Scientist: The target is an AraC/XylS-type helix-turn-helix domain protein from Enterobacterales: MAEVQTAEQAVLCLQLEQRLRKDDLFLDSNLTLNLLARKAGTPARHISRAINATYYCNVSQWINGFRIRHAQQLLSSSSLSVTEVMLASGFTTKSNFNREFLRISGLTPSAFRQQANLAKPPEIP

The starting binder is a nanobody, numbered sequentially along its chain: QVQLQESGGGLVQAGGSLRLSCAASGTPIIPFEMGWYRQAPGKEREFVATIQPPDKTNYADSVKGRFTISRDNAKNTVYLQMNSLKPEDTAVYYCAVENFFVDNGIYWGQGTQVTVSS

In silico complex, binder last:
């Protein structure tokens, strides 16, 4: 028998993602769970519970997932330095950025850029 | 724990159509990126289509205009409508769900064979 996660929690996660993306909130290095809760009109414990049950991670890891996806896009599409990418993605320390990048991508930021550049076809005007 | 089961594959004549289904169990699919991939004999698995929350779709160039990814949330199922099929579309087609927020977060179905005869 398939285990049933609540559809309510799944819908909440999608709504929270939409809130995080509004005005690029996920890139704000000062973002907290309490601020997200206020903006979403949802108690912080409900947010934590839904994220844990849906994605098997905590809220900080969840927010960092969006930040790392943004960082991956910048590494692939720009010549910004790794440090500039880190700052543009909402991280304030290299240790946190490198740990989260490796956790999500399986590669260091530099290795990711190198691999992405090798796969890129030449642009044609 | 999510489990994926593809169906709808088979033998079809060139120019024909098939609709693949991927039924998910263990979690609602709404908040996840879902995708279809394919692997022809002797080749590496390749990207076909994805649907990202809320509803952003992406397609490989080789299938644009012919294939459509969609979802039915009530049935917890993702579809791949394949039109104007060509012999080069012959492959095992895999459904995937990605939990991007954790390592080892991609889950694959068992695959369904699609064979397009000329």
């Amino acid at each position: 028998m398939a285990e049933v996660q609540t559809a309510e929690q799944a819908v909440l996660c999608l709504q929270l993602e939409q809130r995080l993306r509004k005005d690029d909130l996920f890139l704000d290095s000062n973002l907290t769970l309490n601020l997200l809760a206020r903006k979403a009109g949802t108690p912080a414990r409900h947010i934590s519970r839904a994220i844990n049950a849906t994605y098997y991670c905590n809220v900080s890891q969840w927010i960092n997932g969006f930040r790392i996806r943004h960082a991956q896009q910048l590494l692939s599409s720009s010549s910004l330095s790794v440090t500039e990418v880190m700052l543009a993605s909402g991280f304030t320390t290299k240790s946190n950025f490198n740990r989260e990048f490796l956790r999500i991508s399986g590669l260091t930021p530099s290795a990711f850029r190198q691999q992405a550049n090798l796969a890129k076809p030449p642009e044609i005007p | 724990q999510v489990q994926l089961q593809e169906s709808g594959g088979g033998l079809v004549q060139a120019g024909g159509s098939l609709r693949l289904s991927c039924a998910a169990s263990g979690t609602p699919i709404i908040p996840f990126e879902m995708g279809w991939y394919r692997q022809a004999p002797g080749k590496e698995r390749e990207f076909v289509a994805t649907i990202q929350p809320p509803d952003k779709t992406n397609y490989a160039d080789s299938v644009k205009g012919r294939f459509t990814i969609s979802r039915d949330n009530a049935k917890n199922t993702v579809y791949l409508q394949m039109n104007s099929l060509k012999p080069e579309d012959t492959a095992v087609y895999y459904c995937a769900v990605e939990n991007f927020f954790v390592d080892n977060g991609i889950y694959w179905g068992q695959g369904t064979q699609v064979t397009v005869s000329s």

How does it sit?

Colleague: The structures and binding effects here are all computed, not measured. In CDR1, P28 lies against the target's Q5, T6 and A10, I30 against L14, and P31 and F32 against T54 and Y55. The binder's E33 forms a salt bridge with target R69. In CDR3, N99 hydrogen-bonds to the backbone of target Y55, F100 covers G65, R69 and I104, and F101 nestles among Y55, W62, G65 and F66.

Scientist: The first step pairs P53->M with F101->Y. P53, in CDR2, grazes target L14 and E17, while F101 sits among those aromatics and hydrogen-bonds through its backbone to target R103. Would these replacements strengthen the grip?

Colleague: No, the predicted grip weakens, and the starting design remains the running best. The variant has no reliable placement. Tyrosine may bring a hydroxyl into greasy surroundings, or methionine may loosen CDR2, but the two can't be separated.

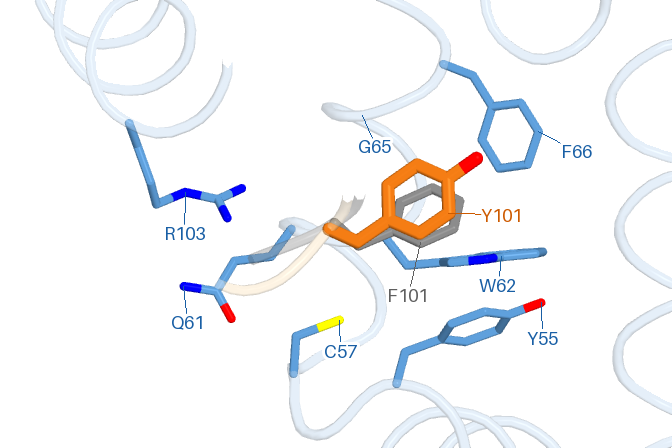
F101->Y near target Y55, W62 and F66, with the old side chain gray, the new one orange and target residues blue. In every panel, a dashed line is a polar contact in that particular model; the description keeps to bonds found in a majority of the models.

Scientist: Is binding lost with V102->I and I106->T? In CDR3, V102 only brushes target Y55, Y56, C57 and R103, and I106 has no lasting contact.

Colleague: No, predicted binding improves, and both enter the running best. I102 rests against Y56, while T106 makes no steady contact. Isoleucine's extra carbon plausibly reaches the ring better, though threonine could contribute indirectly.

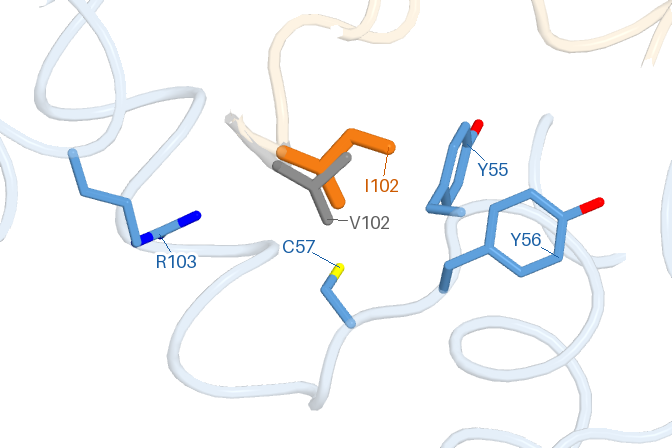
V102->I beside target Y55, Y56, C57 and R103.

Scientist: How would binding shift with P28->A and F32->Y? P28 leans on target T6 and A10, and F32 on T54 and Y55.

Colleague: It would likely weaken sharply, so neither is kept. No trustworthy binding arrangement emerges. Losing proline's rigidity or adding a hydroxyl could each unsettle CDR1.

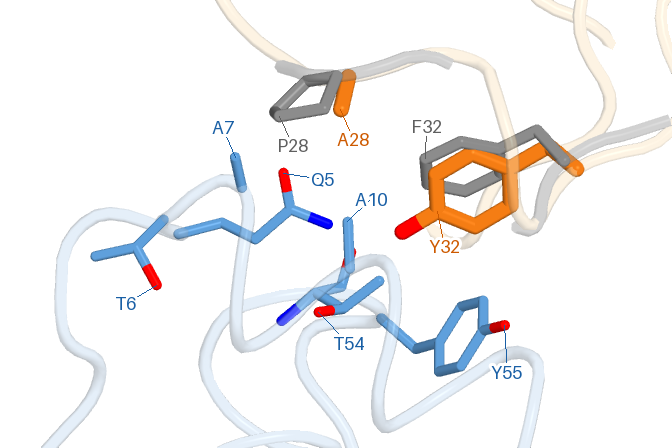
P28->A and F32->Y laid onto the earlier pose, near target T6, A10, T54 and Y55.

Scientist: What's your verdict on F32->K alone, replacing the ring against target T54 and Y55: help, hindrance or neither?

Colleague: A large predicted hindrance, and F32 stays. The binder's position becomes uncertain. A flexible, charged lysine probably can't substitute for the flat, nonpolar face that phenylalanine offers Y55.

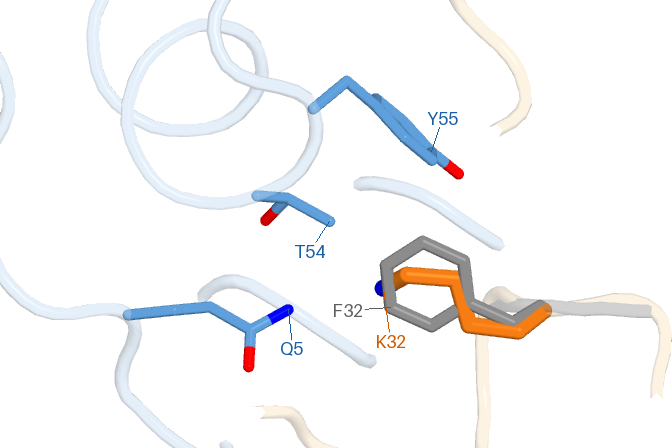
F32->K laid onto the earlier pose, near target T54 and Y55.

Scientist: Would F101->L with I102->V tighten the hold? F101 occupies the hollow lined by target Y55, W62 and F66, and I102 touches Y56.

Colleague: No, the modelled hold is much weaker, and the pair is dropped. There is no dependable pose to inspect. Both side chains stay hydrophobic but shrink, so they may leave gaps.

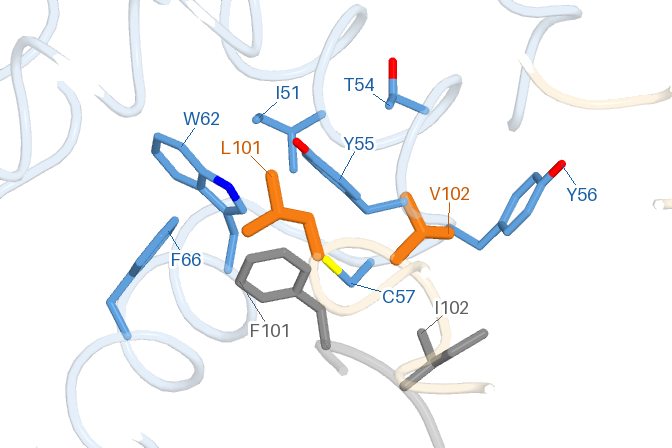
F101->L and I102->V laid onto the earlier pose, near target Y55, Y56, W62 and F66.

Scientist: Does binding suffer with P31->A and E98->L? P31 touches target A10 and T54, and its backbone hydrogen-bonds to Y55. E98, in CDR3, has no stable contact.

Colleague: No, there's a large predicted gain, and both join the running best. A31 keeps the hydrogen bond and lies against A10 and Y55, while F101 picks up target C57. L98 has no stable contact either. Alanine may let CDR1 settle closer, or leucine may support CDR3, so neither gets sole credit.

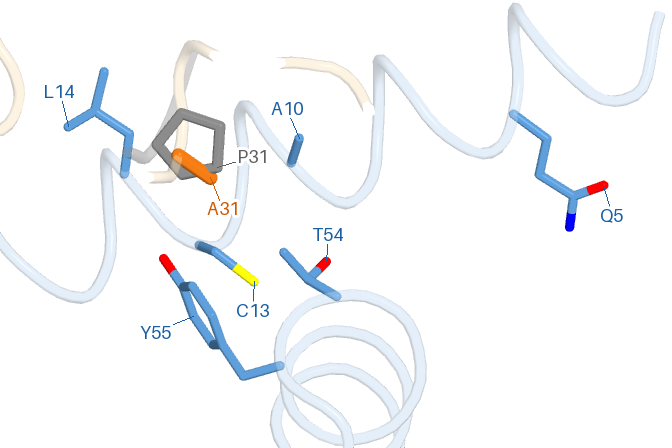
P31->A beside target A10, T54 and Y55.

Scientist: What would F101->D and I102->F do to binding? F101 now meets target Y55, C57, W62, G65 and F66, with I102 still on Y56.

Colleague: It would probably fall steeply, and the running best stands. The variant finds no convincing fit. Burying a carboxylate among aromatic rings is usually costly, and the bulkier phenylalanine may also crowd Y56.

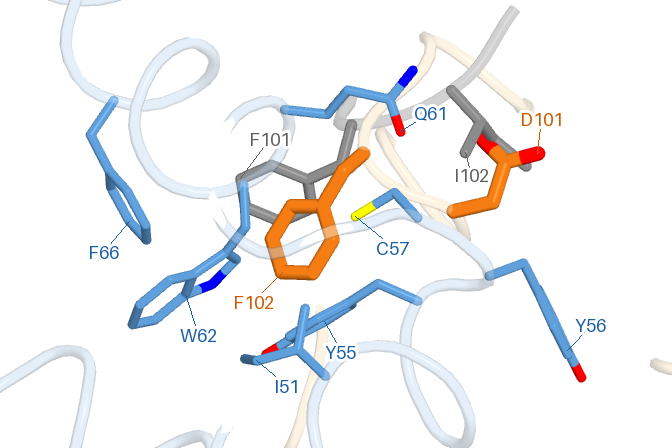
F101->D and I102->F laid onto the earlier pose, near target Y55, Y56, W62 and F66.

Scientist: How do you judge P28->A together with F101->Y? P28 currently contacts target T6, A7 and A10, and F101 fills its aromatic hollow.

Colleague: As a major hindrance in the prediction, so both are discarded. Y101 retains phenylalanine's contacts and T27 gains a hydrogen bond to target Q5, but A28 only skims Q5 and A10. That suggests lost proline packing matters, although a poorly accommodated hydroxyl could also cost something.

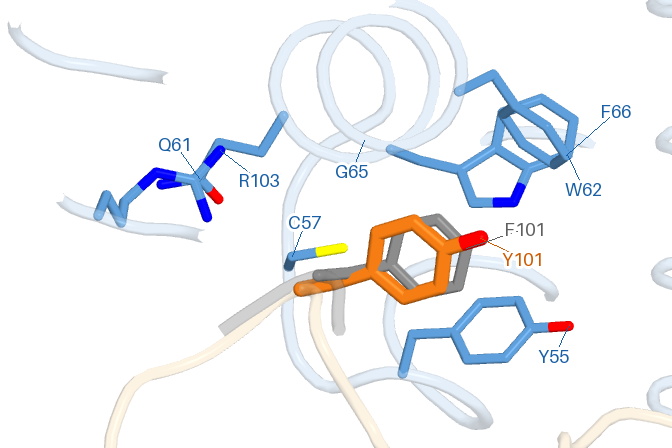
F101->Y among target Y55, C57, W62, G65 and F66.

Scientist: Would D103->P strengthen the grip? This CDR3 aspartate makes only glancing contact with the target's R103.

Colleague: Yes, it's predicted to, and it becomes part of the running best. The binder's P103 lies against the arginine. The aspartate showed no salt bridge to lose, and proline may add nonpolar contact while stiffening the loop.

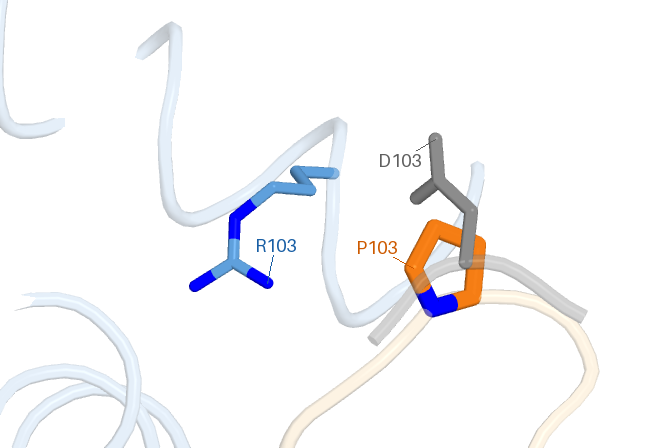
D103->P beside target R103.

Scientist: Is binding lost with F100->D and F101->H? F100 rests on target R69, and F101 on Y55, W62, G65 and F66.

Colleague: Yes, computed binding declines heavily, and both phenylalanines stay. D100 forms a salt bridge with R69, but the binder's E33 loses its own. H101 no longer reaches G65, and I30 loses target A10. The new bridge seems merely to replace the old one, while histidine is probably too small and polar for the hollow.

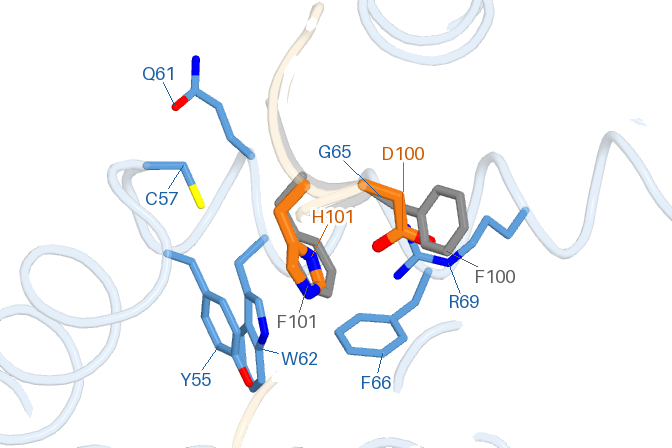
F100->D and F101->H near target Y55, W62, F66 and R69.

Scientist: How would binding change with I30->W and N99->H? I30 sits against target A10 and L14, while N99 touches Y55 and hydrogen-bonds to its backbone.

Colleague: It would likely be far weaker, so neither carries forward. The placement is too uncertain to read contacts. Tryptophan may be too bulky against that helix, and histidine may not reproduce asparagine's bond.

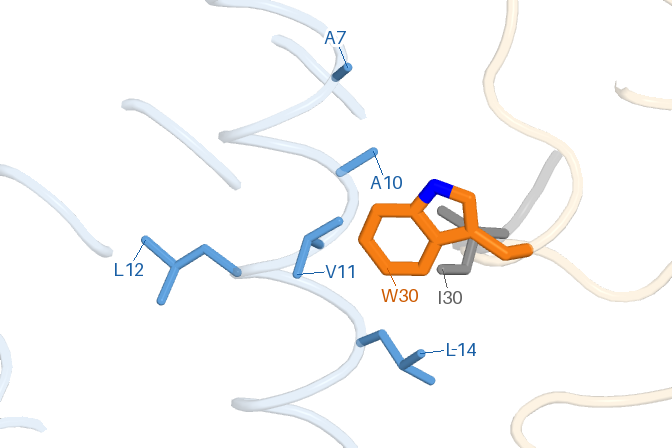
I30->W laid onto the earlier pose, near target A10, V11 and L14.

Scientist: Help, hindrance or neither for Q52->I with I102->V? Q52, in CDR2, just reaches target R69, and I102 leans on Y56.

Colleague: A predicted hindrance, leaving the running best unchanged. I52 has no steady contact and V102 only grazes Y56 and its neighbours, though I30 gains target V11. This fits the idea that isoleucine's reach is useful, but losing the glutamine may matter too.

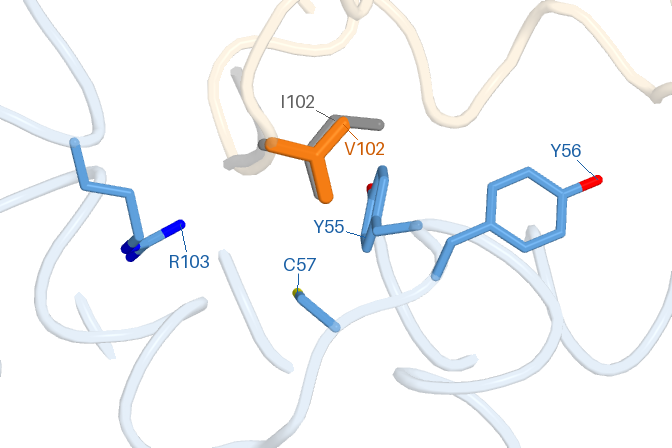
I102->V beside target Y55, Y56, C57 and R103.

Scientist: Would P54->G improve the hold? This CDR2 proline lightly touches target L14 and Q18.

Colleague: Yes, the modelled hold strengthens, and the running best takes it on. G54 only brushes L14, so the contacts don't explain the gain. Perhaps glycine lets the turn relax.

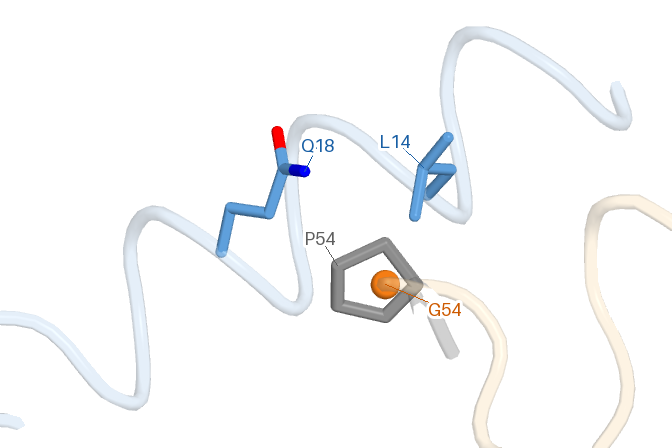
P54->G near target L14 and Q18.

Scientist: Does I30->E cost binding, given that I30 lies against target A10 and L14?

Colleague: Yes, predicted binding declines, and I30 is retained. E30 makes only faint contact with V11 and L14. This nonpolar helix face probably offers a carboxylate nothing to pair with.

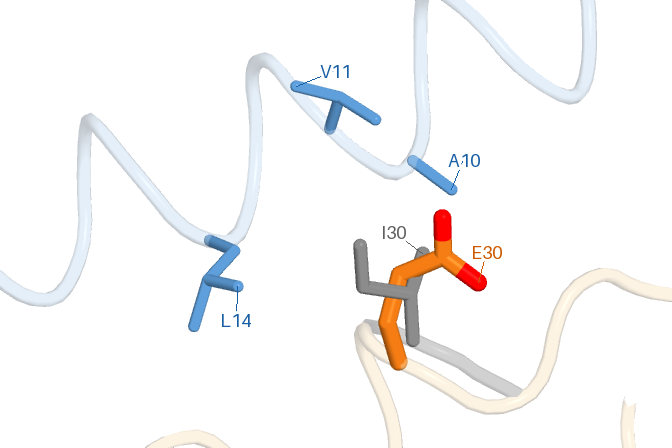
I30->E near target A10, V11 and L14.

Scientist: How would binding shift with N99->Y, replacing the asparagine that touches target Y55 and bonds to its backbone?

Colleague: It would probably weaken greatly, so N99 stays. Y99 has no lasting contact. F100 gains target F66, but F101 loses G65 and I102 loses Y56. The small amide apparently anchors CDR3 in a way a large ring cannot.

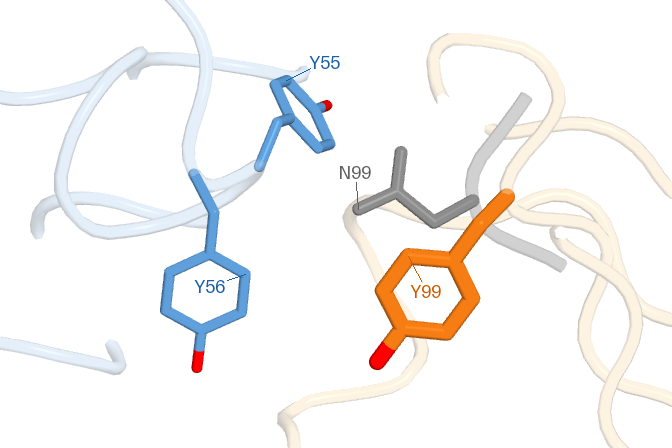
N99->Y near target Y55 and Y56.

Scientist: Where does that leave the design?

Colleague: The overall best carries P31->A, P54->G, E98->L, V102->I, D103->P and I106->T. It has a confidently modelled interface and is predicted to bind far better than the start. Its sequence is: QVQLQESGGGLVQAGGSLRLSCAASGTPIIAFEMGWYRQAPGKEREFVATIQPGDKTNYADSVKGRFTISRDNAKNTVYLQMNSLKPEDTAVYYCAVLNFFIPNGTYWGQGTQVTVSS

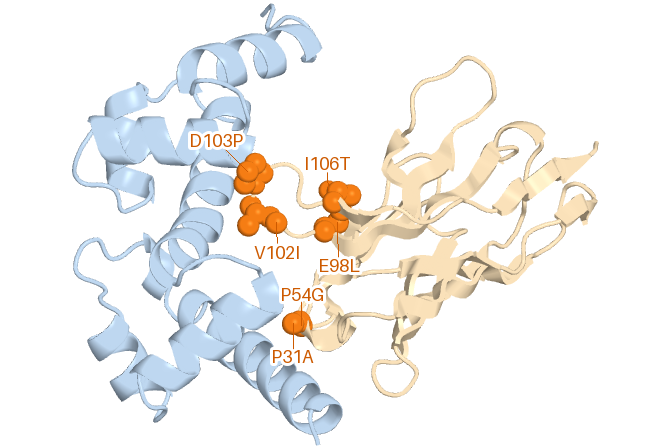
The whole final complex, with the target pale blue, the binder pale orange and side chains that differ from the start as orange spheres.

Scientist: So what does this target want from a binder?

Colleague: The predictions favor a mostly nonpolar grip centred on the target's Y55. The binder surrounds it with a small A31, an aromatic F32 and the amide of N99, while F101 fills the hollow between Y55, W62, G65 and F66. Every variant replacing F101 fares worse, though each carries a second replacement.

Around that core, they favor P28 and I30 against the helix bearing the target's T6, A10 and L14, and isoleucine at binder position 102 against Y56. Target R69 takes a salt bridge from E33 and packing from F100. In the loops, glycine at binder position 54 and proline at 103 each help alone, although P103's contact isn't among the firm ones in the final model.

They argue against charge at binder positions 30 and 32 and a bulky ring at 99. More tentatively, they argue against trimming P28 or I102, and against anything smaller or more polar at 101.